# A nanobody against a PqqD family protein

Our target was a PqqD family protein from Oscillospiraceae, or possibly one domain of it: MKLNKNFLMHTTGNQTVIVPTGNAGFSGIVQGNETFGVILGLLKEDTTEQQIIDKMSEQYDVSRSEIEKDVVGVIGRLRKIGAIDE

The site combined a strand edge and its flanking loops with a helical face rich in charged residues.

We began with this nanobody: QVQLVESGGGLVQAGGSLRLSCTASGRLSSDAVIAWFRQAPGKERDRVSAILLRDGIRWYHDSVKGRFTISRDNAKNTVYLQMNSLKPEDTAVYYCAADDKDLLDTTTEADYWGQGTQVTVSS

Predicted complex (target, then binder):
């Protein structure tokens, strides 16, 4: 899976924004914190949900179950708006 | 049961600012979404902004991007909508709403609604 090309990603500091283009079929601006930005950054290249969870578990001193809940939640939301290419 | 109370509405000149507050009483899920909707006379109710309480991921309608900011204060169980650079077309009743639906589901339905607060922007 990876981020769909019709969604533009931009990070300033610890905030990350994704903005759909006119072909995305979704309207509005999505903004999140550093965790959101890390997940989106890993979606720049083809990956899996498990690989994202594994990588974040190595980098953060947070329980794996919390990371998994955040990753599953973010990816699930992105899928619903068409932001994920399987 | 959740009750939502809005405050901070009023009359402001174009280019001005207001901050709306939404205080929740009762128990919200950590996965709850708090959203601001607005409805102008004779128009459909529109979703303006939303925040997912779990991780603070936020959504903004295109018409308010760069002008409105949604935020929260967990200690006070309160969500804010900072409205800057207000335009006459922002005139509406603003509603706070809450549910467990997806942050990015922009439907006009929610489980809990406040009574609304009037925002009027004069030219």
């Amino acid at each position: 899976m990876k981020l769909n090309k019709n969604f533009l990603m931009h990070t300033t500091g610890n905030q990350t924004v994704i903005v759909p283009t006119g072909n995305a079929g979704f309207s509005g601006i999505v903004q999140g914190n550093e965790t959101f930005g890390v997940i989106l950054g890993l979606l720049k290249e083809d990956t899996t949900e498990q690989q994202i969870i594994d990588k974040m578990s190595e980098q953060y001193d947070v329980s794996r179950s919390e990371i998994e809940k955040d990753v599953v939640g973010v990816i699930g939301r992105l899928r619903k708006i068409g932001a994920i290419d399987e | 049961q959740v009750q939502l109370v809005e405050s901070g509405g009023g009359l402001v000149q174009a280019g001005g600012s207001l901050r709306l507050s939404c205080t929740a009483s009762g128990r919200l899920s950590s996965d709850a979404v708090i959203a601001w909707f607005r409805q102008a006379p004779g128009k459909e109710r529109d979703r303006v902004s939303a925040i997912l309480l779990r991780d603070g991921i936020r959504w903004y309608h295109d018409s308010v991007k760069g002008r409105f900011t949604i935020s929260r204060d967990n200690a006070k169980n309160t969500v804010y909508l900072q409205m800057n650079s207000l335009k006459p077309e922002d005139t509406a009743v603003y509603y706070c709403a809450a549910d467990d639906k997806d942050l990015l589901d922009t439907t006009t339905e929610a489980d809990y609604w406040g009574q609304g607060t009037q925002v009027t922007v004069s030219s």

Every structure and outcome here was computed, and nothing was measured in an assay. Numbering runs sequentially along each chain, without an antibody scheme, and all substitutions were in the binder.

## CDR2 between helix and strand

In round one, L to I at position 52 increased predicted affinity. Both side chains lay against target R77. Nearby, binder L103 replaced D102 as the partner of target K80, and binder L104 left target F26 and I81, so the new branching may have reseated the interface. We carried I52 forward.

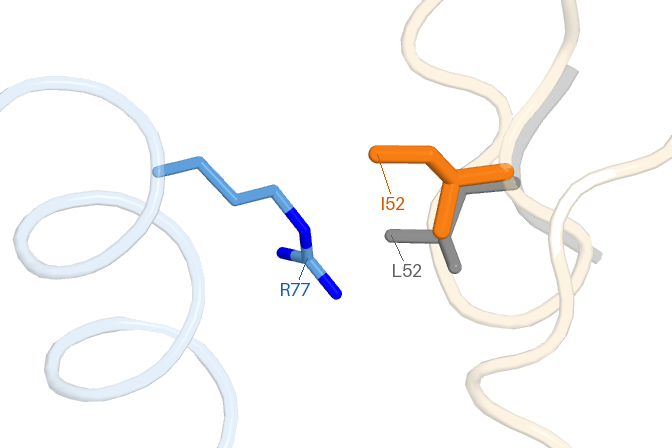
L to I at position 52 beside target R77, with the old side chain gray, the new orange and the target blue. Dashes in these pictures mark polar contacts in a single prediction; some don't hold up in repeat predictions, and the text doesn't count them.

The outcome of round two, R to A at position 58, was a predicted loss of binding. Alanine kept the backbone hydrogen bond to target Q31, but gave up arginine's packing there and its hydrogen bond to target Q15. Binder L103 also left target K80.

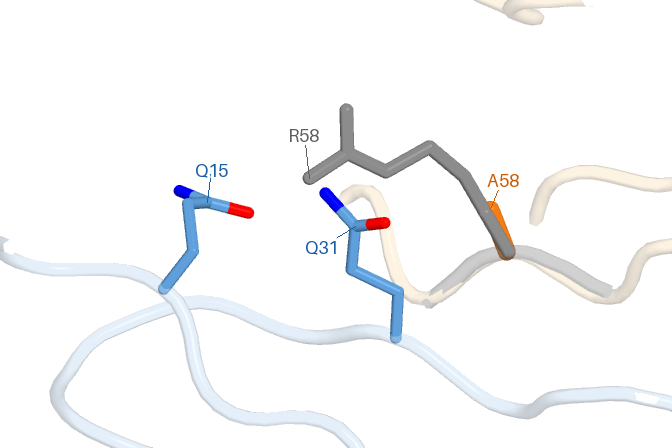
R to A at position 58, with target Q15 and Q31.

Round three combined I to M at position 34, I to V at 57, R to T at 58 and L to Q at 103, and in this model binding appeared far worse. No reliable pose emerged. Three of the replaced residues had touched the target, including I57 against target F36, but we couldn't separate their effects.

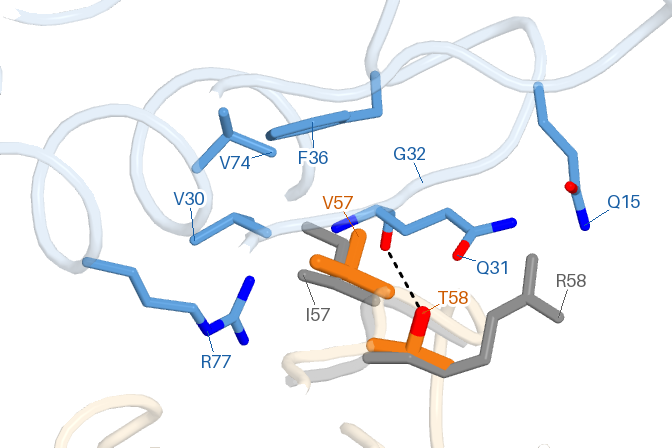
R to T at position 58 and I to V at 57, near target Q31 and F36.

For round four, L to T at position 28, D to L at 31, R to A at 58 and T to E at 106, our model estimated a boost in binding. A58 kept only its backbone bond to target Q31, and the other new residues made no lasting contact. Binder R54 no longer sat near the positive charge of target K69, which perhaps eased repulsion. Although A58 alone had hurt, all four went into the running best.

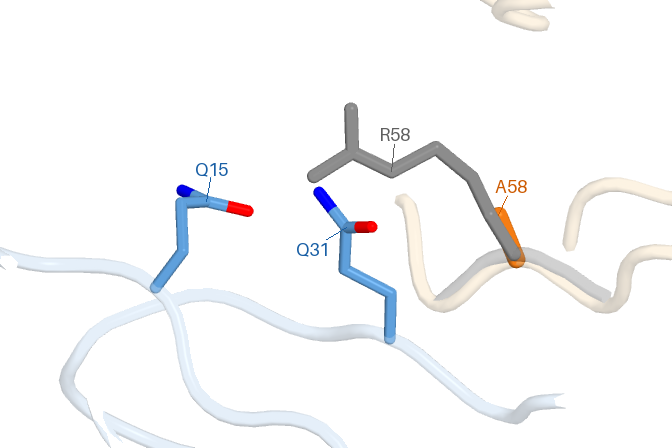
R to A at position 58, alongside target Q15 and Q31.

## CDR2 and CDR3 across the helical face

After round five, I to L at position 52, D to N at 55, I to P at 57 and L to F at 103, the modelled interface was plausibly far less stable. The binder couldn't be placed with confidence. Asparagine lacks the charge that paired D55 with target R77, and proline might have distorted CDR2.

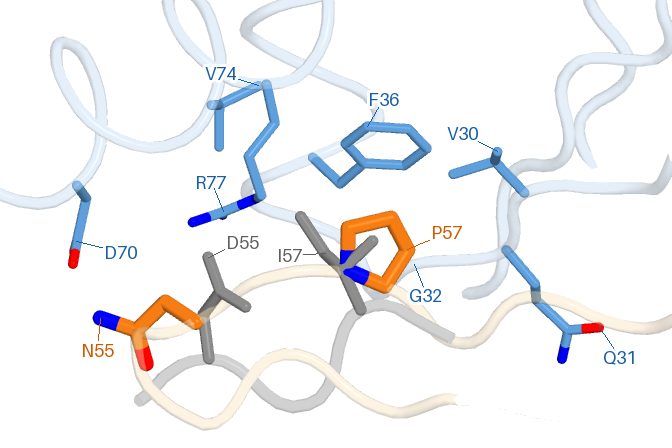
I to P at position 57 and D to N at 55, overlaid on the earlier pose near target F36 and R77.

With R to N at position 54, I to F at 57, A to F at 58 and E to S at 106, predicted affinity fell sharply in round six. Again the pose was uncertain. Losing R54's salt bridges to target E66 and D70 was one possible cause, and crowding by two new rings another.

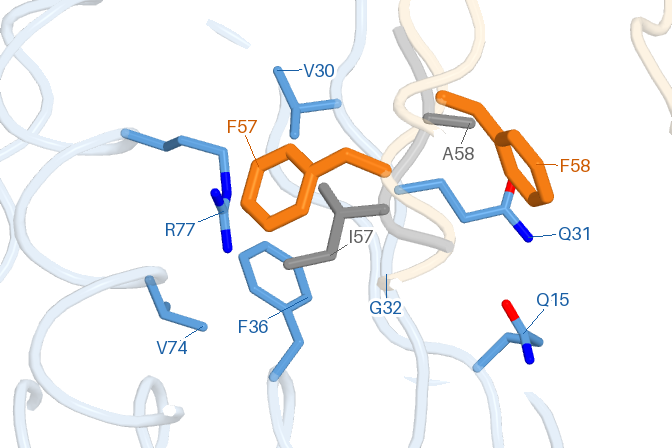
I to F at position 57 and A to F at 58, near target Q31 and F36.

Round seven brought I to T at position 57, D to E at 102, L to T at 104 and D to K at 105, and the outcome was a large predicted loss of binding. We had no dependable pose, but smaller, polar threonines may have served poorly where I57 had met target F36 and L104 had met target V30 and R77.

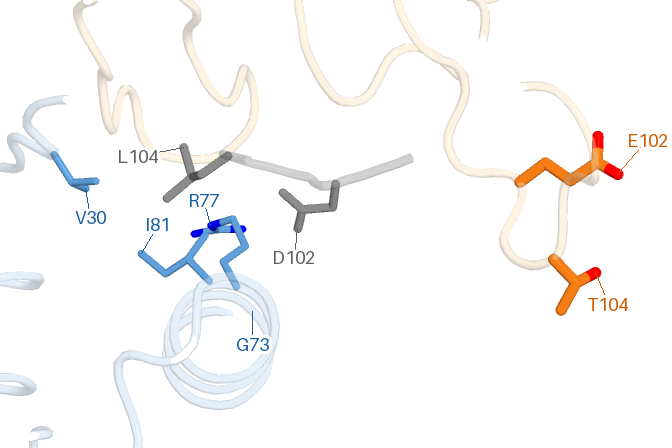
L to T at position 104 and D to E at 102, overlaid on the earlier pose near target V30 and R77.

In round eight, D to S at position 99, K to A at 101, L to F at 104 and D to G at 105 appeared to leave modelled binding no better or worse. F104 kept target V30 and R77 and reached I81, perhaps offsetting D105's lost contact with target K80. Positions 99 and 101 made no lasting contact either way. The running best stood.

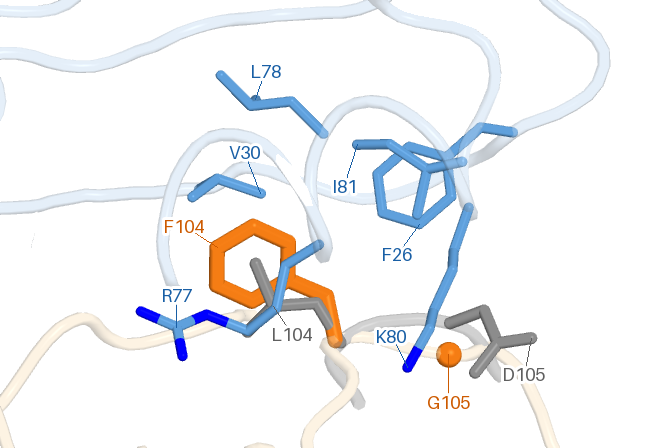
L to F at position 104 and D to G at 105, near target V30, R77, K80 and I81.

Round nine tried I to V at position 57, A to T at 58, L to F at 104 and T to S at 108, which our model estimated diminished binding. These positions kept their partners, and T58 even added a hydrogen bond to the backbone of target Q31, so the contacts didn't explain the decline.

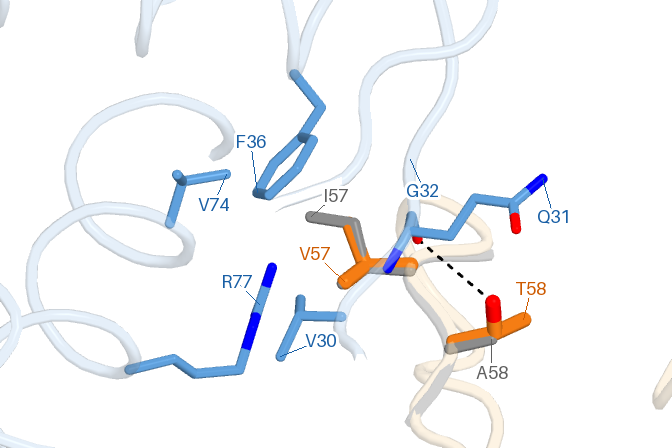
I to V at position 57 and A to T at 58, near target Q31 and F36.

After D to P at position 55 in round ten, the predicted interface was plausibly much less stable. The salt bridge to target R77 disappeared, proline only grazed the surface, and binder L104 lost target V30. Both the missing charge and a constrained backbone could have mattered.

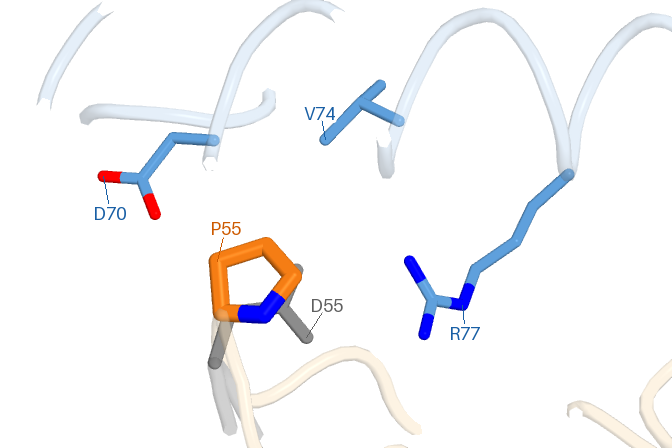
D to P at position 55, with target D70, V74 and R77.

Following D to G at position 55, A to L at 58, D to Y at 102 and L to Y at 103 in round eleven, computed affinity dropped steeply. The model found no convincing placement, possibly because both aspartates that had paired with target R77 were gone.

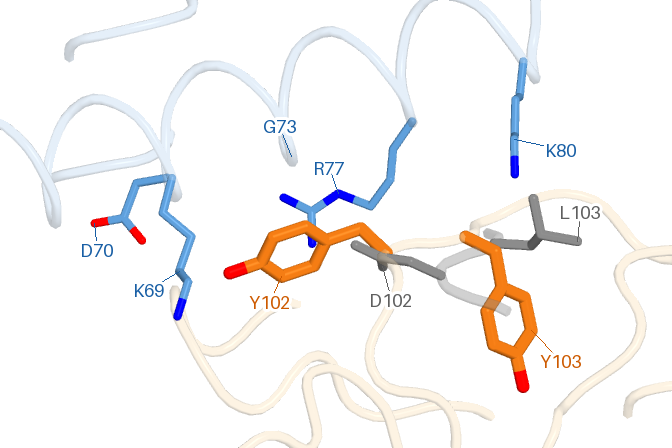
D to Y at position 102 and L to Y at 103, near target R77 and K80.

## From the target's loop back to its helices

The outcome of round twelve, W to H at position 59, was a heavy loss of predicted binding. Tryptophan had covered target F26 and G28 and hydrogen-bonded to the backbone of S27. Histidine gave no trustworthy pose, and its smaller, more polar ring probably couldn't do both jobs.

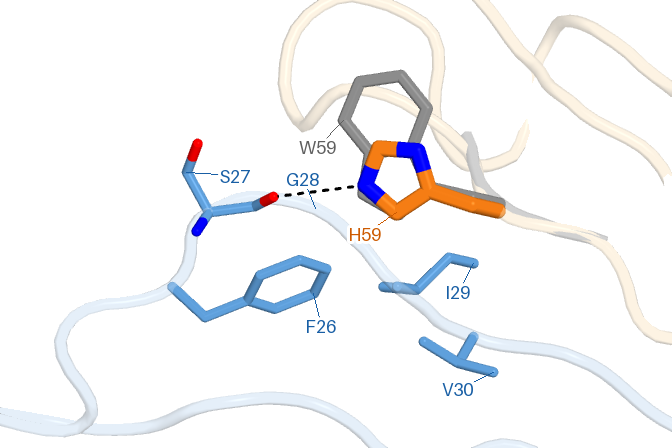
W to H at position 59, with target F26, S27 and G28.

In round thirteen, L to Y at position 103 appeared to leave binding about the same in this model. Tyrosine gave up leucine's contact with target K80, but binder D102 formed a salt bridge there, perhaps compensating. Binder L104 also lost target V30. We kept leucine.

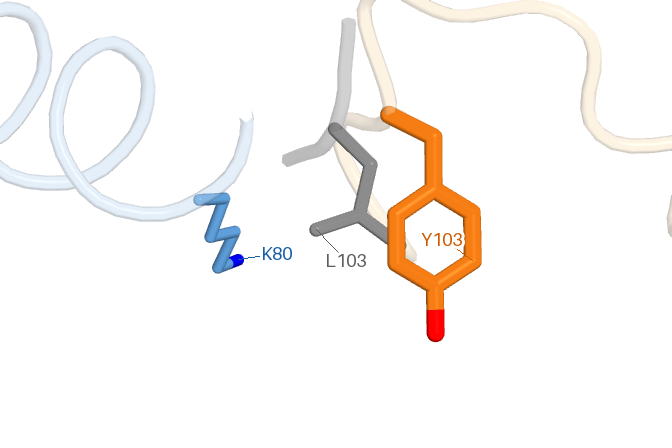
L to Y at position 103, with target K80.

For round fourteen, I to V at position 57 alone, our model estimated greatly diminished binding. Valine, one carbon smaller, still touched target F36. Binder Y60 gained contact with target Q31, while binder R54 approached the like charge of target K69. Looser packing and repulsion might have contributed, though the contacts hardly explained so large an effect.

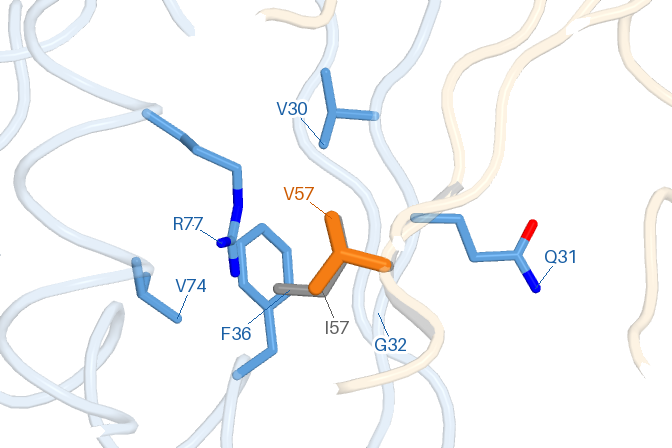
I to V at position 57, near target V30, F36 and V74.

After round fifteen, I to M at position 52, the computed interface was plausibly less stable. Methionine still rested against target R77, but binder R54 lost its salt bridge to target E66. Isoleucine, branched close to the backbone, may have braced CDR2 better than either methionine or leucine.

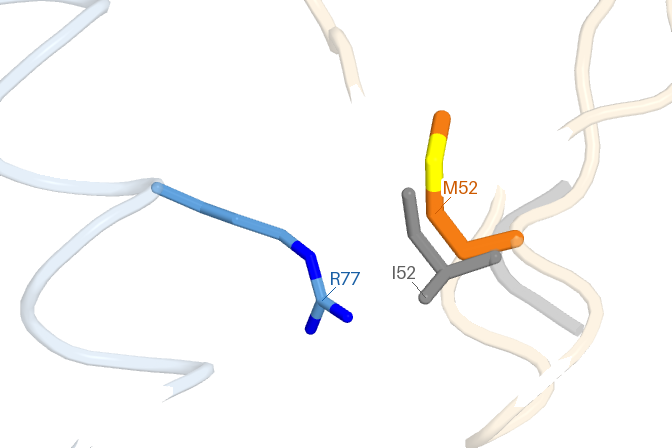
I to M at position 52, with target R77.

In round sixteen, D to Y at position 55 greatly decreased predicted affinity. A bulky, neutral ring replaced the carboxylate that had paired with target R77, and no reliable pose remained. Every variant lacking D55 had fared badly, suggesting that this salt bridge mattered.

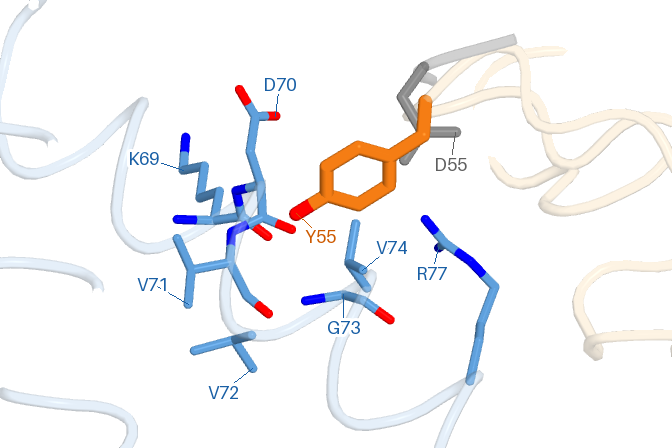
D to Y at position 55, overlaid on the earlier pose near target D70, V74 and R77.

## The whole interface

The best design overall came from round four and was predicted to bind better than the start, with a confidently modelled interface. It carried T28, L31, I52, A58 and E106: QVQLVESGGGLVQAGGSLRLSCTASGRTSSLAVIAWFRQAPGKERDRVSAIILRDGIAWYHDSVKGRFTISRDNAKNTVYLQMNSLKPEDTAVYYCAADDKDLLDETTEADYWGQGTQVTVSS

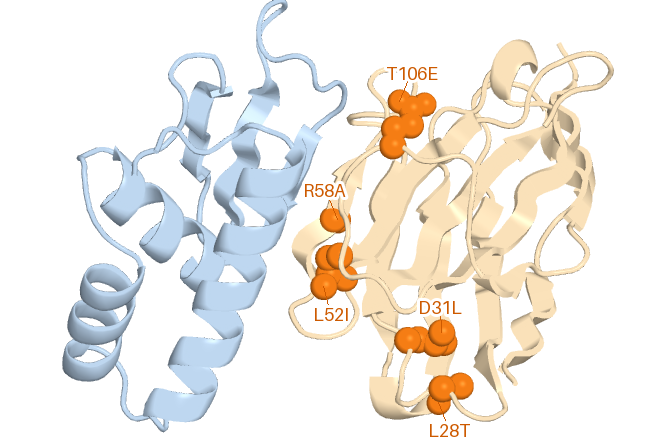
The final complex, with the target pale blue, the binder pale orange and side chains differing from the start as orange spheres.

So what did this target want? On its helices, the predictions favored complementary charges: binder D55 and D102 against target R77, and binder R54 against target E66 and D70. They favored isoleucine at binder positions 52 and 57, against target R77 and F36 respectively, and a large aromatic, W59, over the target's loop.

Along the strand, binder A58 and Y60 paired through their backbones with target Q31 and I29, though alanine came out ahead only alongside other substitutions. In CDR3, position 103 tolerated leucine or tyrosine, and a sizeable hydrophobic residue at 104 seemed to suit target V30 and R77. Above all, the predictions argued against removing the acid at binder position 55, trimming the isoleucine at 57 or shrinking the ring at 59.